The target is a cupin type-2 domain-containing protein from Pseudomonadota, possibly a single domain of it, and the starting design is an antibody Fv. Every structure and binding outcome here is a prediction, with no experimental measurement behind it.

Target: MKLAAGGKIPPHTHPDERVTTVLSGTLFVGFGATFDETGMVSIPTGAVYVAPAQTPHYVWAKDGAVSYQEMGIGPTGTSFIPAKSPP

Starting design: VH: EVKLEESGGGLVQPGGSMKLSCAASGFTFSEFPFDWVRQSPEKGLEWVAEIQPESDGGAIHYAESVKGRFTVSRDDSKSSVYLQMNSLRAEDTGIYYCSGLTLQYWGQGTLVTVSA VL: QVVLTQSPGIMSASPGEKVTITCSASSSVNDIYWFQQKPGTSPKLWIYSNSDLMSGVPARFRGSGSGTSYSLTISRMEAEDAATYYCQQHYVPPYTFGGGTKLEIK

A model of the two together, with the target as the first chain:
């Protein structure tokens, strides 16, 4: 999976636990139902983060393009959380 | 403003094929998942398929009733989603909606009629 | 796949009455959506994540439930609430819908 430089994935959840390994670049991760650029955690190449089941999270390719591999036991799905304030 | 517009519906005979298109605008298309949902008086709303963005793994899922006959695809360069429908049956008749960002946005629908 | 059974299939309510529509799942799901649809229009996402109202949905609407049993409640029916309501499980694909509940105003 790949995210272009500056790309963002808005808050979303999965029914299963997802384990993400960064293969190249640095992935910034936040938890919560609202995208908040402050306090996001950097996950460098070779590092892993876990999104627990049904836990809202969001990601950002702040420092350039990122590639990563996501794994889970399944069955899985993805649900994007509606924004509280429409754009 | 997010807008979705379906096209390509019409009359087709059983066993025939049809391709629906969904043109999208007003957002970063490559980051959105899309769904196809159909509606008939007999069955109400029926979820048909989803296609996730590549940034989220690119997963594709189908309802059991259409698996093997329908193929969902996306072309991010054209901001478009497609539904290729093969081996059509009378029970596939209905209004087909394109929906985006986990069913938050909906088009107006396009009518598909499968009749001999 | 998860089968959703809505009840009732059709009902009427007078202005001011409390309305309850139920959605029963064949297996435990943790993520139920509700949609409102009026004739001649596309469905609208109304309630997500079991109980969260979409922006613009009147506060008289409430979503509740867990596991296999969910409901949509209108505390006081208004004429504009007459519509067909669908539940959907958005937990694991296939993301099945319930059969719908047509709510009419008396």
């Amino acid at each position: 999976m790949k995210l272009a430089a500056g790309g963002k994935i808005p808050p979303h959840t999965h029914p299963d636990e997802r384990v993400t390994t960064v293969l190249s670049g640095t992935l910034f991760v936040g938890f919560g139902a609202t995208f908040d650029e402050t306090g996001m955690v950097s996950i460098p190449t070779g590092a892993v983060y876990v999104a627990p089941a049904q836990t809202p999270h969001y990601v950002w390719a702040k420092d350039g393009a990122v590639s990563y591999q996501e794994m889970g036991i399944g069955p899985t799905g993805t649900s994007f959380i509606p924004a509280k304030s429409p754009p | 403003e997010v807008k979705l517009e379906e096209s390509g519906g019409g009359l087709v005979q059983p066993g025939g094929s049809m391709k629906l298109s969904c043109a999208a605008s007003g957002f970063t298309f490559s980051e959105f998942p899309f769904d196809w949902v159909r509606q008939s008086p007999e069955k109400g709303l029926e979820w048909v398929a989803e296609i996730q963005p590549e940034s989220d793994g690119g997963a594709i899922h189908y309802a059991e009733s259409v698996k093997g006959r329908f193929t969902v695809s996306r072309d991010d360069s054209k901001s478009s989603v497609y539904l290729q429908m093969n081996s059509l049956r009378a029970e596939d008749t209905g209004i087909y909606y394109c929906s985006g960002l986990t069913l938050q946005y909906w088009g107006q629908g396009t009518l598909v009629t499968v009749s001999a | 796949q998860v089968v959703l059974t809505q009840s009732p299939g059709i009902m009427s309510a007078s202005p001011g009455e409390k309305v309850t529509i139920t959605c029963s799942a064949s297996s435990s799901v943790n993520d139920i959506y509700w949609f409102q649809q009026k004739p001649g229009t596309s469905p609208k996402l109304w309630i997500y994540s079991n109980s969260d109202l979409m922006s613009g949905v009147p506060a008289r609407f409430r979503g509740s439930g867990s596991g296999t049993s969910y409901s949509l409640t209108i505390s006081r029916m208004e004429a504009e609430d007459a519509a067909t309501y669908y539940c959907q499980q958005h937990y694991v694909p296939p993301y099945t819908f319930g059969g719908g509940t047509k709510l009419e105003i008396k």

Numbering runs sequentially along each chain. Binder residues are marked VH or VL, and unmarked residues belong to the target.

The Fv sits mainly on the target loop from Pro75 to Pro82. VH Pro33, Leu101 and Thr102 gather around Phe80, while VL Asp31 and His90 hydrogen-bond to Ser79. VL Tyr48 and Met54 cover Pro82, and VL Tyr91 and Val92 meet Pro15. In CDR-H2, VH Ser55 reaches Ile9 and Tyr68, and VH Asp56 bonds to Thr78 near Glu70. Each round is compared with the parent sequence, the best design up to that point.

## Round 1: VH 55 and VL 93

Problem: What happens on changing VH serine 55 to glycine and VL proline 93 to glycine?

Solution: The pair is predicted to destabilize the complex severely, and no reliable pose emerges. In the parent sequence, VH Ser55 rests on Ile9 and bonds to Tyr68 through its backbone, while VL Pro93 only grazes Thr76 and Gly77. Glycines may leave both loops too flexible.

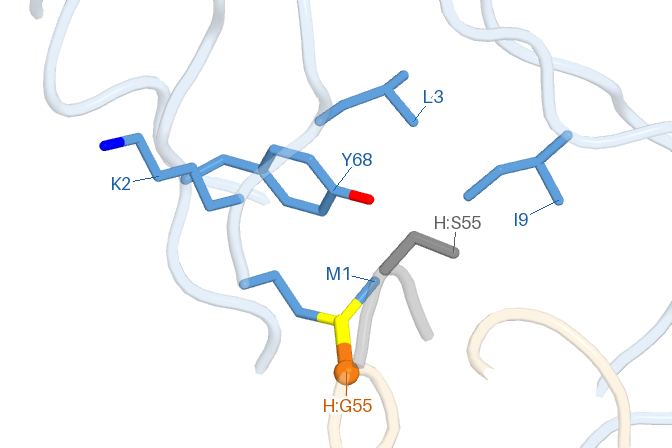
VH serine 55 to glycine near Ile9 and Tyr68, with the old side chain gray, the new one orange and target residues blue. The close-ups each come from a single predicted structure, whose polar contacts are dashed; the text goes by what most predictions agree on, which may be fewer bonds.

## Round 2: VL 31 and 95

Problem: How do VL aspartate 31 to glutamate and VL tyrosine 95 to arginine fare?

Solution: They underperform badly in silico, leaving the binding mode uncertain. VL Asp31 normally hydrogen-bonds to Ser79, and VL Tyr95 to the Thr78 backbone. Longer, more flexible side chains may miss those partners.

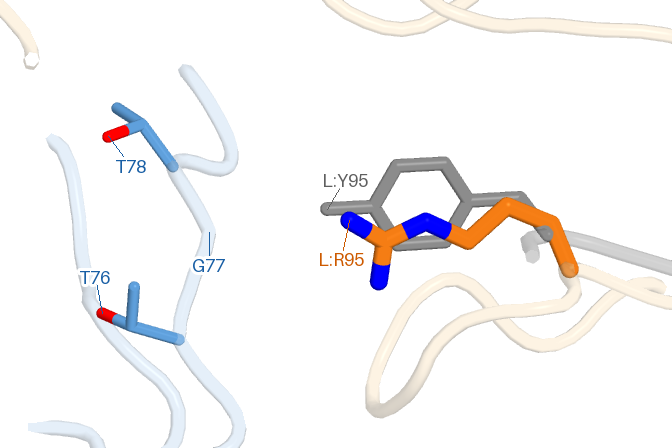
VL tyrosine 95 to arginine beside Thr76, Gly77 and Thr78.

## Round 3: VH 31, 32 and 56

Problem: What follows from VH glutamate 31 to leucine, phenylalanine 32 to tyrosine and aspartate 56 to phenylalanine?

Solution: This design is predicted to bind much more tightly and becomes the parent sequence. VH Phe56 trades the aspartate's bond to Thr78 for packing against Ile9, His12, His14, Thr78 and Phe80, and removes a negative charge near Glu70. VH Leu31 and Tyr32, at positions that previously offered little, both reach Pro10 and Pro87, with the tyrosine also meeting Phe80 and Pro86.

Nonpolar burial and reduced repulsion plausibly outweigh the lost hydrogen bonds, including that from VH Ser55 to Tyr68. No single substitution can take the credit.

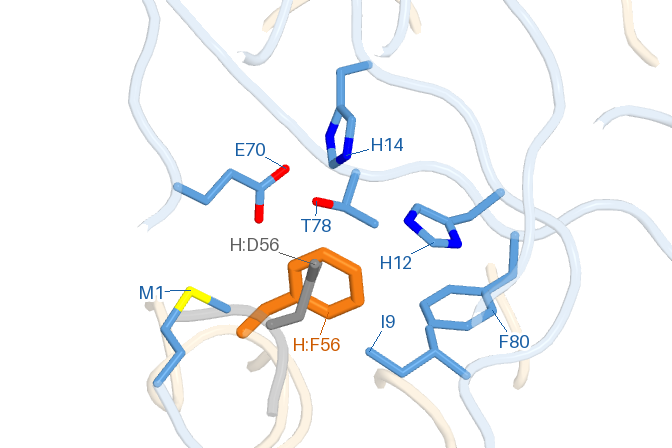
VH aspartate 56 to phenylalanine among Ile9, His12, His14, Glu70, Thr78 and Phe80.

## Round 4: VH 28 and VL 48

Problem: What do VH threonine 28 to asparagine and VL tyrosine 48 to serine do?

Solution: The predicted effect is strongly negative, with no dependable pose. VH Thr28 makes a backbone bond to Pro87 in the parent sequence, and the framework residue VL Tyr48 lies against Pro82. Aromatic rings pair well with proline, and serine is probably too small to stand in.

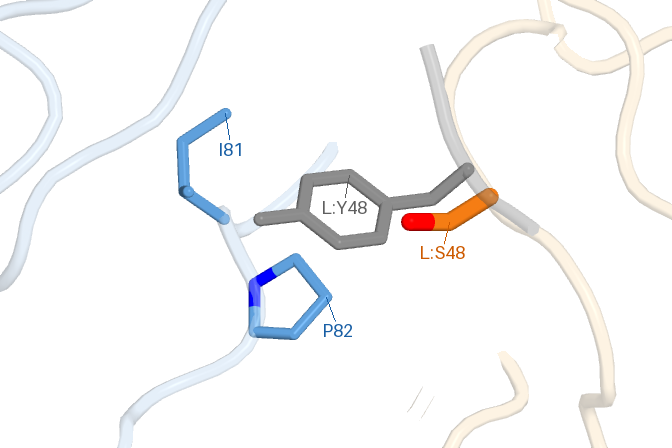
VL tyrosine 48 to serine next to Ile81 and Pro82.

## Round 5: VL 31 and 48

Problem: And VL aspartate 31 to serine with VL tyrosine 48 to phenylalanine?

Solution: Together they are predicted to impair binding greatly. VL Phe48 still covers Pro82, and VL 31, only lightly engaged in this parent sequence, just brushes Gln54. Backbone bonds from VL Asn30 to Gln54 and VL His90 to Ser79 disappear, suggesting an indirect disturbance.

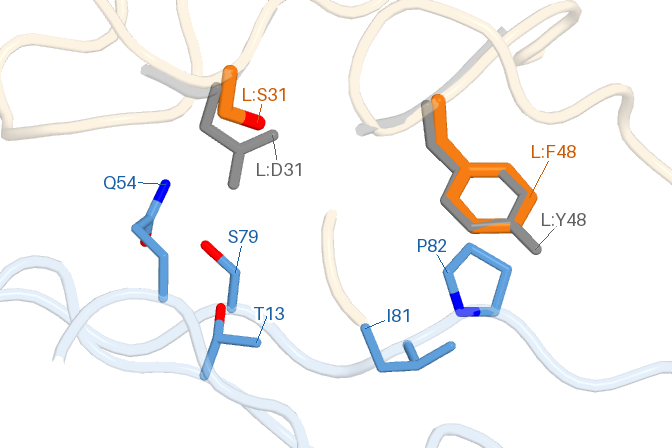
VL tyrosine 48 to phenylalanine and aspartate 31 to serine, with Gln54, Ser79 and Pro82.

## Round 6: VH 32 and VL 91

Problem: What comes of VH tyrosine 32 to phenylalanine and VL tyrosine 91 to histidine?

Solution: The variant is predicted to bind more weakly. VH Phe32 keeps Pro10, Phe80 and Pro87 but loses Pro86. Where VL Tyr91 presses against Pro15 and Gln54, the smaller histidine only skims Pro15. Thinner packing at either site could be responsible.

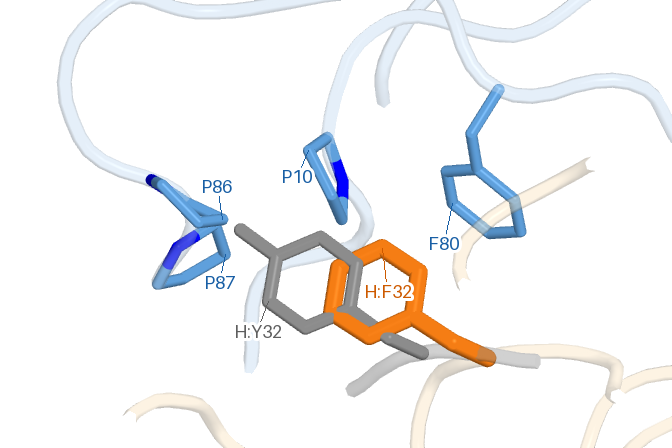
VH tyrosine 32 to phenylalanine with Pro10, Phe80, Pro86 and Pro87.

## Round 7: VH 52 and 55

Problem: How does the complex respond to VH glutamine 52 to asparagine and serine 55 to alanine?

Solution: The substitutions are predicted to stabilize it, and both carry forward. The shorter VH Asn52 lets go of Thr78. VH Ala55 keeps Ile9 and restores the backbone bond to Tyr68, and both it and VH Glu54 now bond backbone to backbone with Lys2. VH Leu31 moves onto Ile9, while CDR-H1 releases Pro87. CDR-H2 seems to settle along the target's first strand, a fit that may repay those losses.

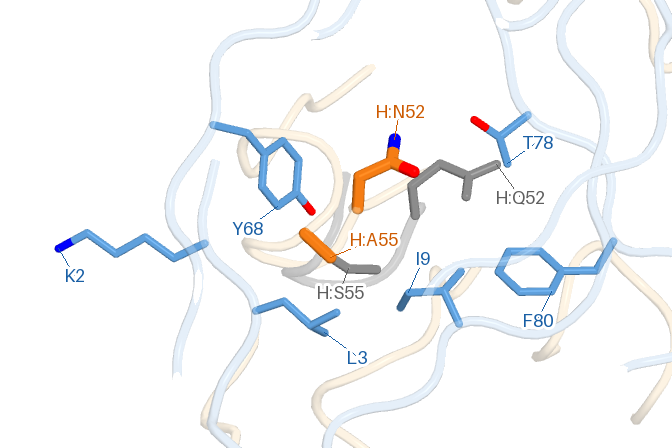
VH serine 55 to alanine and glutamine 52 to asparagine, with Lys2, Ile9, Tyr68 and Thr78.

## Round 8: VH 26 and 101

Problem: What is the effect of VH glycine 26 to methionine and leucine 101 to isoleucine?

Solution: The pair outperforms the parent sequence in silico and replaces it. VH Ile101 packs against Phe80, which the leucine by now only grazes, perhaps because its branch point sits closer to the backbone. VH 26 has no lasting target contact either way, although an indirect contribution remains possible.

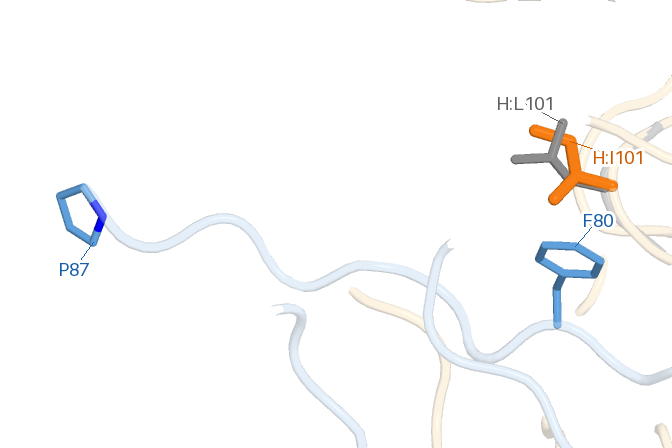
VH leucine 101 to isoleucine with Phe80 and Pro87.

## Round 9: VH 31 and 57

Problem: Where do VH leucine 31 to isoleucine and glycine 57 to glutamate lead?

Solution: Their predicted effect is negative. VH 31 shifts from Ile9 to Pro10, and VH Glu57 leans on Met1, which the glycine scarcely reaches. Meanwhile VH Glu54 and Ala55 lose their backbone bonds to Lys2. Glycine may permit a loop shape that supports this pairing.

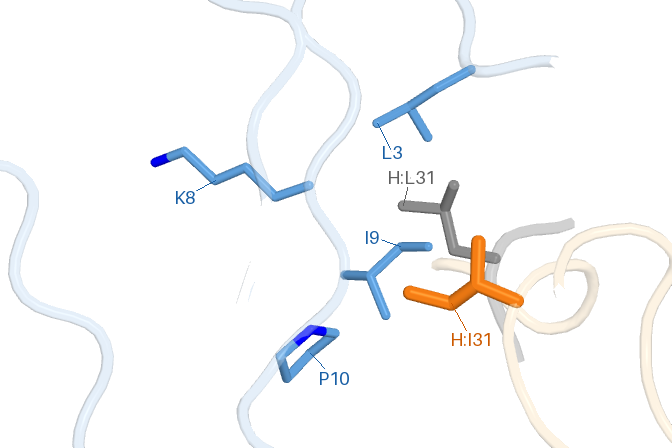
VH leucine 31 to isoleucine near Lys8, Ile9 and Pro10.

## Round 10: VH 57, VL 91 and 95

Problem: What about VH glycine 57 to glutamine, VL tyrosine 91 to arginine and VL tyrosine 95 to tryptophan?

Solution: Binding is predicted to be far weaker. VH Gln57 touches Met1 and bonds to the Glu70 backbone, and VL Arg91 swaps packing on Pro15 for a bond to its backbone. VL Trp95 meets Gly77 but lacks the tyrosine's bond to Thr78. The Lys2 pairing also goes, and the new contacts apparently cannot compensate.

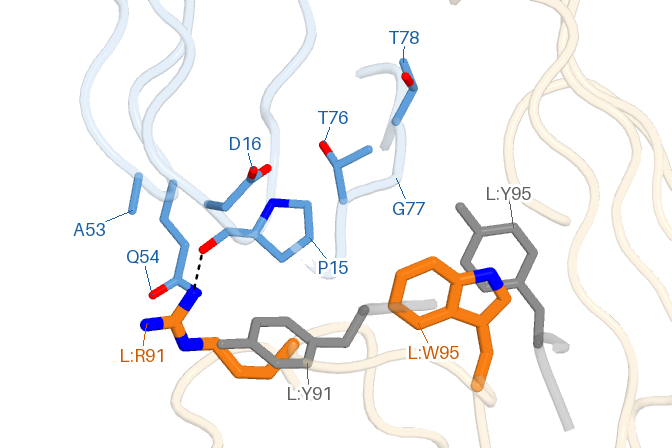
VL tyrosine 91 to arginine and tyrosine 95 to tryptophan, with Pro15, Gln54, Gly77 and Thr78.

## Round 11: VH 55, 57 and 101

Problem: How do VH alanine 55 to serine, glycine 57 to serine and isoleucine 101 to leucine perform?

Solution: They underperform by a wide margin in silico. VH Ser55 retains Ile9 and Tyr68 but not Lys2, VH Ser57 contacts Met1, and VH Leu101 still meets Phe80. VH Leu31 slips off Ile9 and VH Tyr32 off Phe80, so small changes appear to loosen neighboring loops.

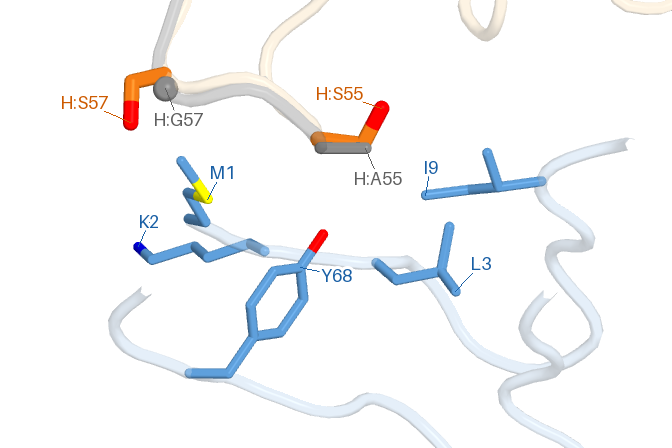
VH alanine 55 to serine and glycine 57 to serine, with Met1, Lys2, Ile9 and Tyr68.

## Round 12: VH 104 and VL 93

Problem: What results from VH glutamine 104 to tryptophan and VL proline 93 to tyrosine?

Solution: A large destabilization of the complex is predicted. VH Trp104 keeps Pro82 and the bond to the Phe80 backbone, and adds Ile81. VL Tyr93, like the proline, hardly engages Thr76 and Gly77. Farther away, VH Leu31 leaves Ile9 and VH Glu54 leaves Lys2, so the added bulk may shift the whole Fv.

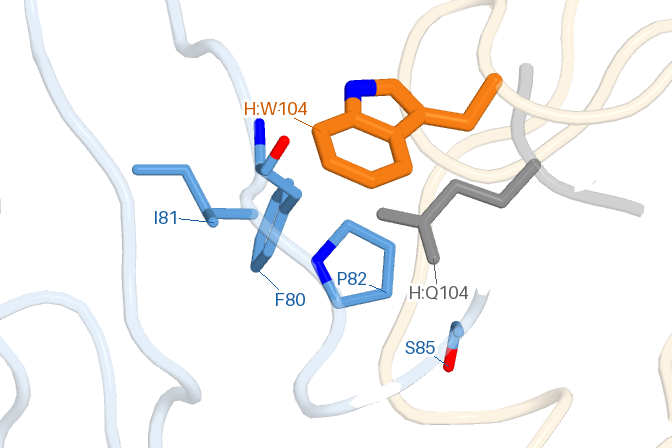
VH glutamine 104 to tryptophan beside Phe80, Ile81 and Pro82.

## Round 13: VH 54 and 57, VL 91

Problem: What happens with VH glutamate 54 to leucine, VH glycine 57 to asparagine and VL tyrosine 91 to glutamate?

Solution: The predicted effect is sharply negative. VH Leu54 abandons Lys2, whose positive charge may suit the glutamate, and VH Ala55 loses its bond there too. VH Asn57 picks up Met1, while VL Glu91 holds Pro15 but drops Gln54.

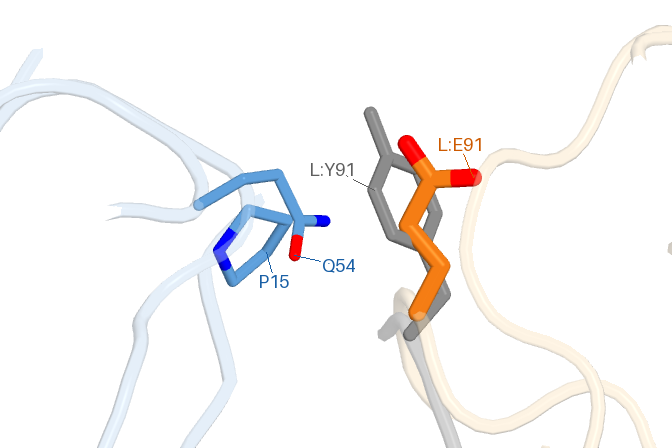
VL tyrosine 91 to glutamate near Pro15 and Gln54.

## Round 14: VL 33 and 90

Problem: How does exchanging VL tyrosine 33 to histidine and histidine 90 to tyrosine turn out?

Solution: The exchange is predicted to impair binding severely, and the pose becomes uncertain. VL Tyr33 only brushes Ser79 and Phe80, but VL His90 packs against Ser79 and bonds to it through both backbone and side chain. A larger ring may not fit that arrangement.

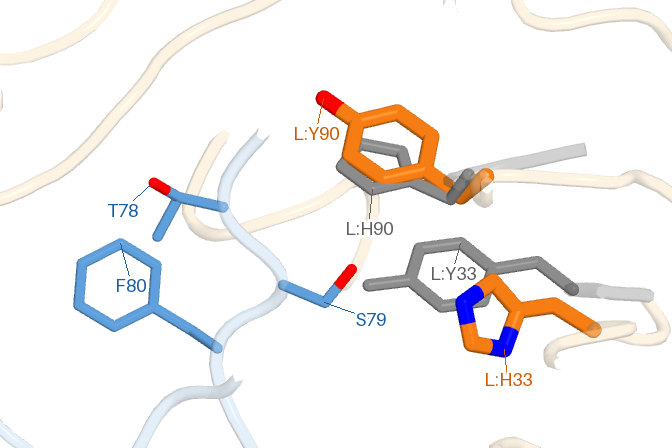
VL histidine 90 to tyrosine and tyrosine 33 to histidine, with Thr78, Ser79 and Phe80.

## Round 15: VH 56 and VL 33

Problem: What follows from VH phenylalanine 56 to tryptophan and VL tyrosine 33 to glycine?

Solution: This variant greatly underperforms in silico and finds no convincing pose. Tryptophan may overfill the space VH Phe56 occupies among Ile9, His12, His14, Thr78 and Phe80. Alternatively, removing the VL Tyr33 ring may undermine the binder's own packing near Ser79.

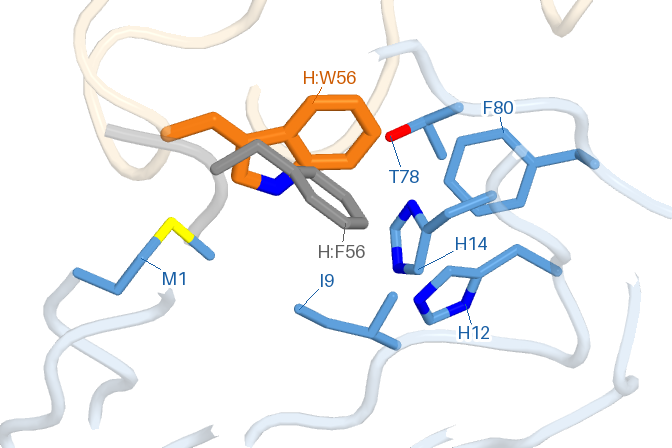
VH phenylalanine 56 to tryptophan among Ile9, His12, His14, Thr78 and Phe80.

## Round 16: VL 31 and 92

Problem: What do VL aspartate 31 to asparagine and valine 92 to threonine change?

Solution: They are predicted to impair binding. VL Asn31 still bonds to Ser79, and VL Thr92 still lies against Pro15 and Pro75, so the contacts do not explain the result. The lost charge, or a hydroxyl beside nonpolar rings, might matter.

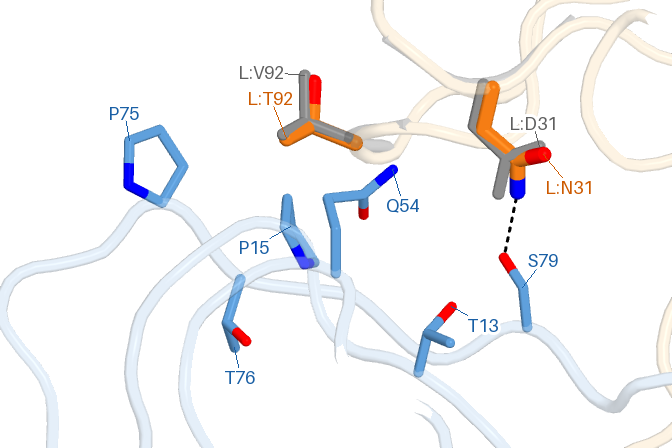
VL valine 92 to threonine and aspartate 31 to asparagine, with Pro15, Pro75 and Ser79.

## Round 17: VH 57, VL 90 and 92

Problem: How do VH glycine 57 to aspartate, VL histidine 90 to asparagine and VL valine 92 to glycine fare?

Solution: The design is predicted to bind much more weakly. VL Asn90 keeps a side-chain bond to Ser79 but loses the packing and backbone bond, and VL Gly92 gives up Pro15 and Pro75. VH Asp57 finds no stable partner, and VH Glu54 detaches from Lys2.

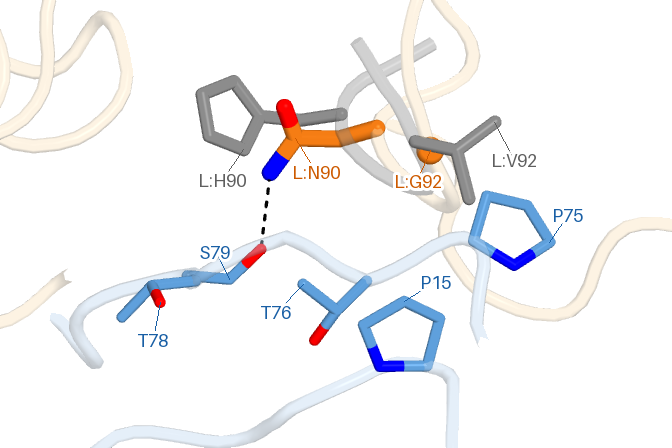
VL histidine 90 to asparagine and valine 92 to glycine, with Pro15, Pro75 and Ser79.

## Round 18: VH 57 and 104

Problem: What comes of VH glycine 57 to methionine and glutamine 104 to valine?

Solution: They are predicted to destabilize the complex greatly, with no trustworthy pose. VH Gln104 lies on Pro82 and bonds to the Phe80 backbone, a bond valine's side chain cannot make. Methionine may also distort CDR-H2, where the glycine sits just short of Met1.

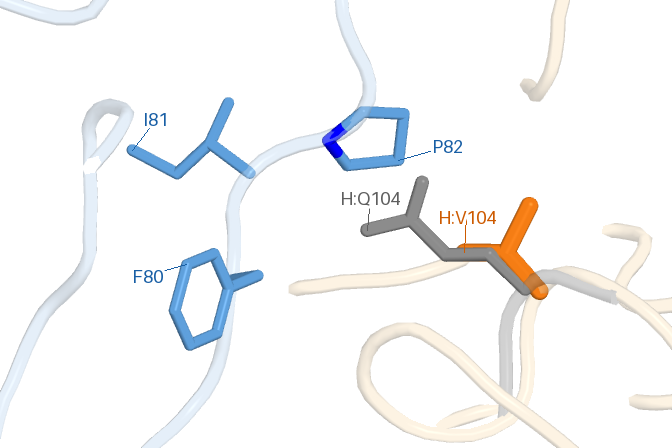
VH glutamine 104 to valine, laid onto the parent sequence's pose, with Phe80, Ile81 and Pro82.

## What the target wants

The best design comes from round 8. It is predicted to bind far more tightly than the start, through a confidently modelled interface. VL is unchanged, and VH has gained Met26, Leu31, Tyr32, Asn52, Ala55, Phe56 and Ile101.

Final design: VH: EVKLEESGGGLVQPGGSMKLSCAASMFTFSLYPFDWVRQSPEKGLEWVAEINPEAFGGAIHYAESVKGRFTVSRDDSKSSVYLQMNSLRAEDTGIYYCSGITLQYWGQGTLVTVSA VL: QVVLTQSPGIMSASPGEKVTITCSASSSVNDIYWFQQKPGTSPKLWIYSNSDLMSGVPARFRGSGSGTSYSLTISRMEAEDAATYYCQQHYVPPYTFGGGTKLEIK

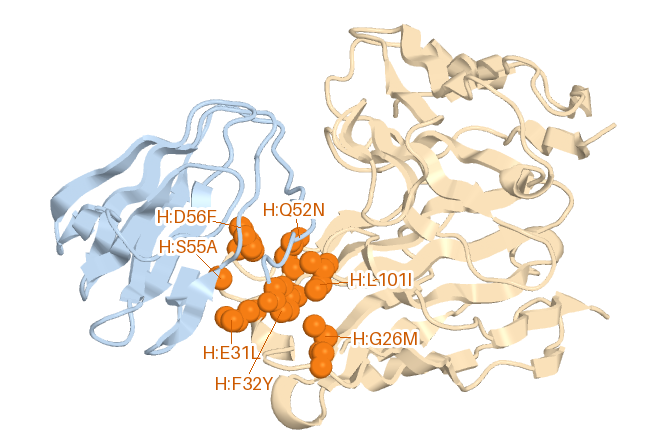
The final complex, with the target pale blue, the binder pale orange and side chains that differ from the start as orange spheres.

Because the substitutions come in groups, preferences at single positions are inferences. The predictions favor a nonpolar enclosure for Phe80 and nearby Ile9 and Pro10: phenylalanine at VH 56, tyrosine at VH 32, proline at VH 33 and branched aliphatic side chains at VH 31 and 101. They also favor VH Glu54 and a small VH Ala55 pairing with the Lys2 backbone, with glycine kept at VH 57.

Along Thr78 to Phe80, the models prefer well-placed hydrogen bonds from VL Asp31, His90 and Tyr95 and from VH Thr102 and Gln104. The target's prolines suit aromatic or aliphatic cover, with VL Tyr48 and Met54 on Pro82, VL Tyr91 on Pro15, and VL Val92 on Pro15 and Pro75.

The predictions argue against an acid at VH 56 near Glu70, glycine in place of packing residues, and tryptophan at positions that already fit. Above all, they disfavor new contacts that come at the cost of the Lys2 pairing or the bonds around Ser79.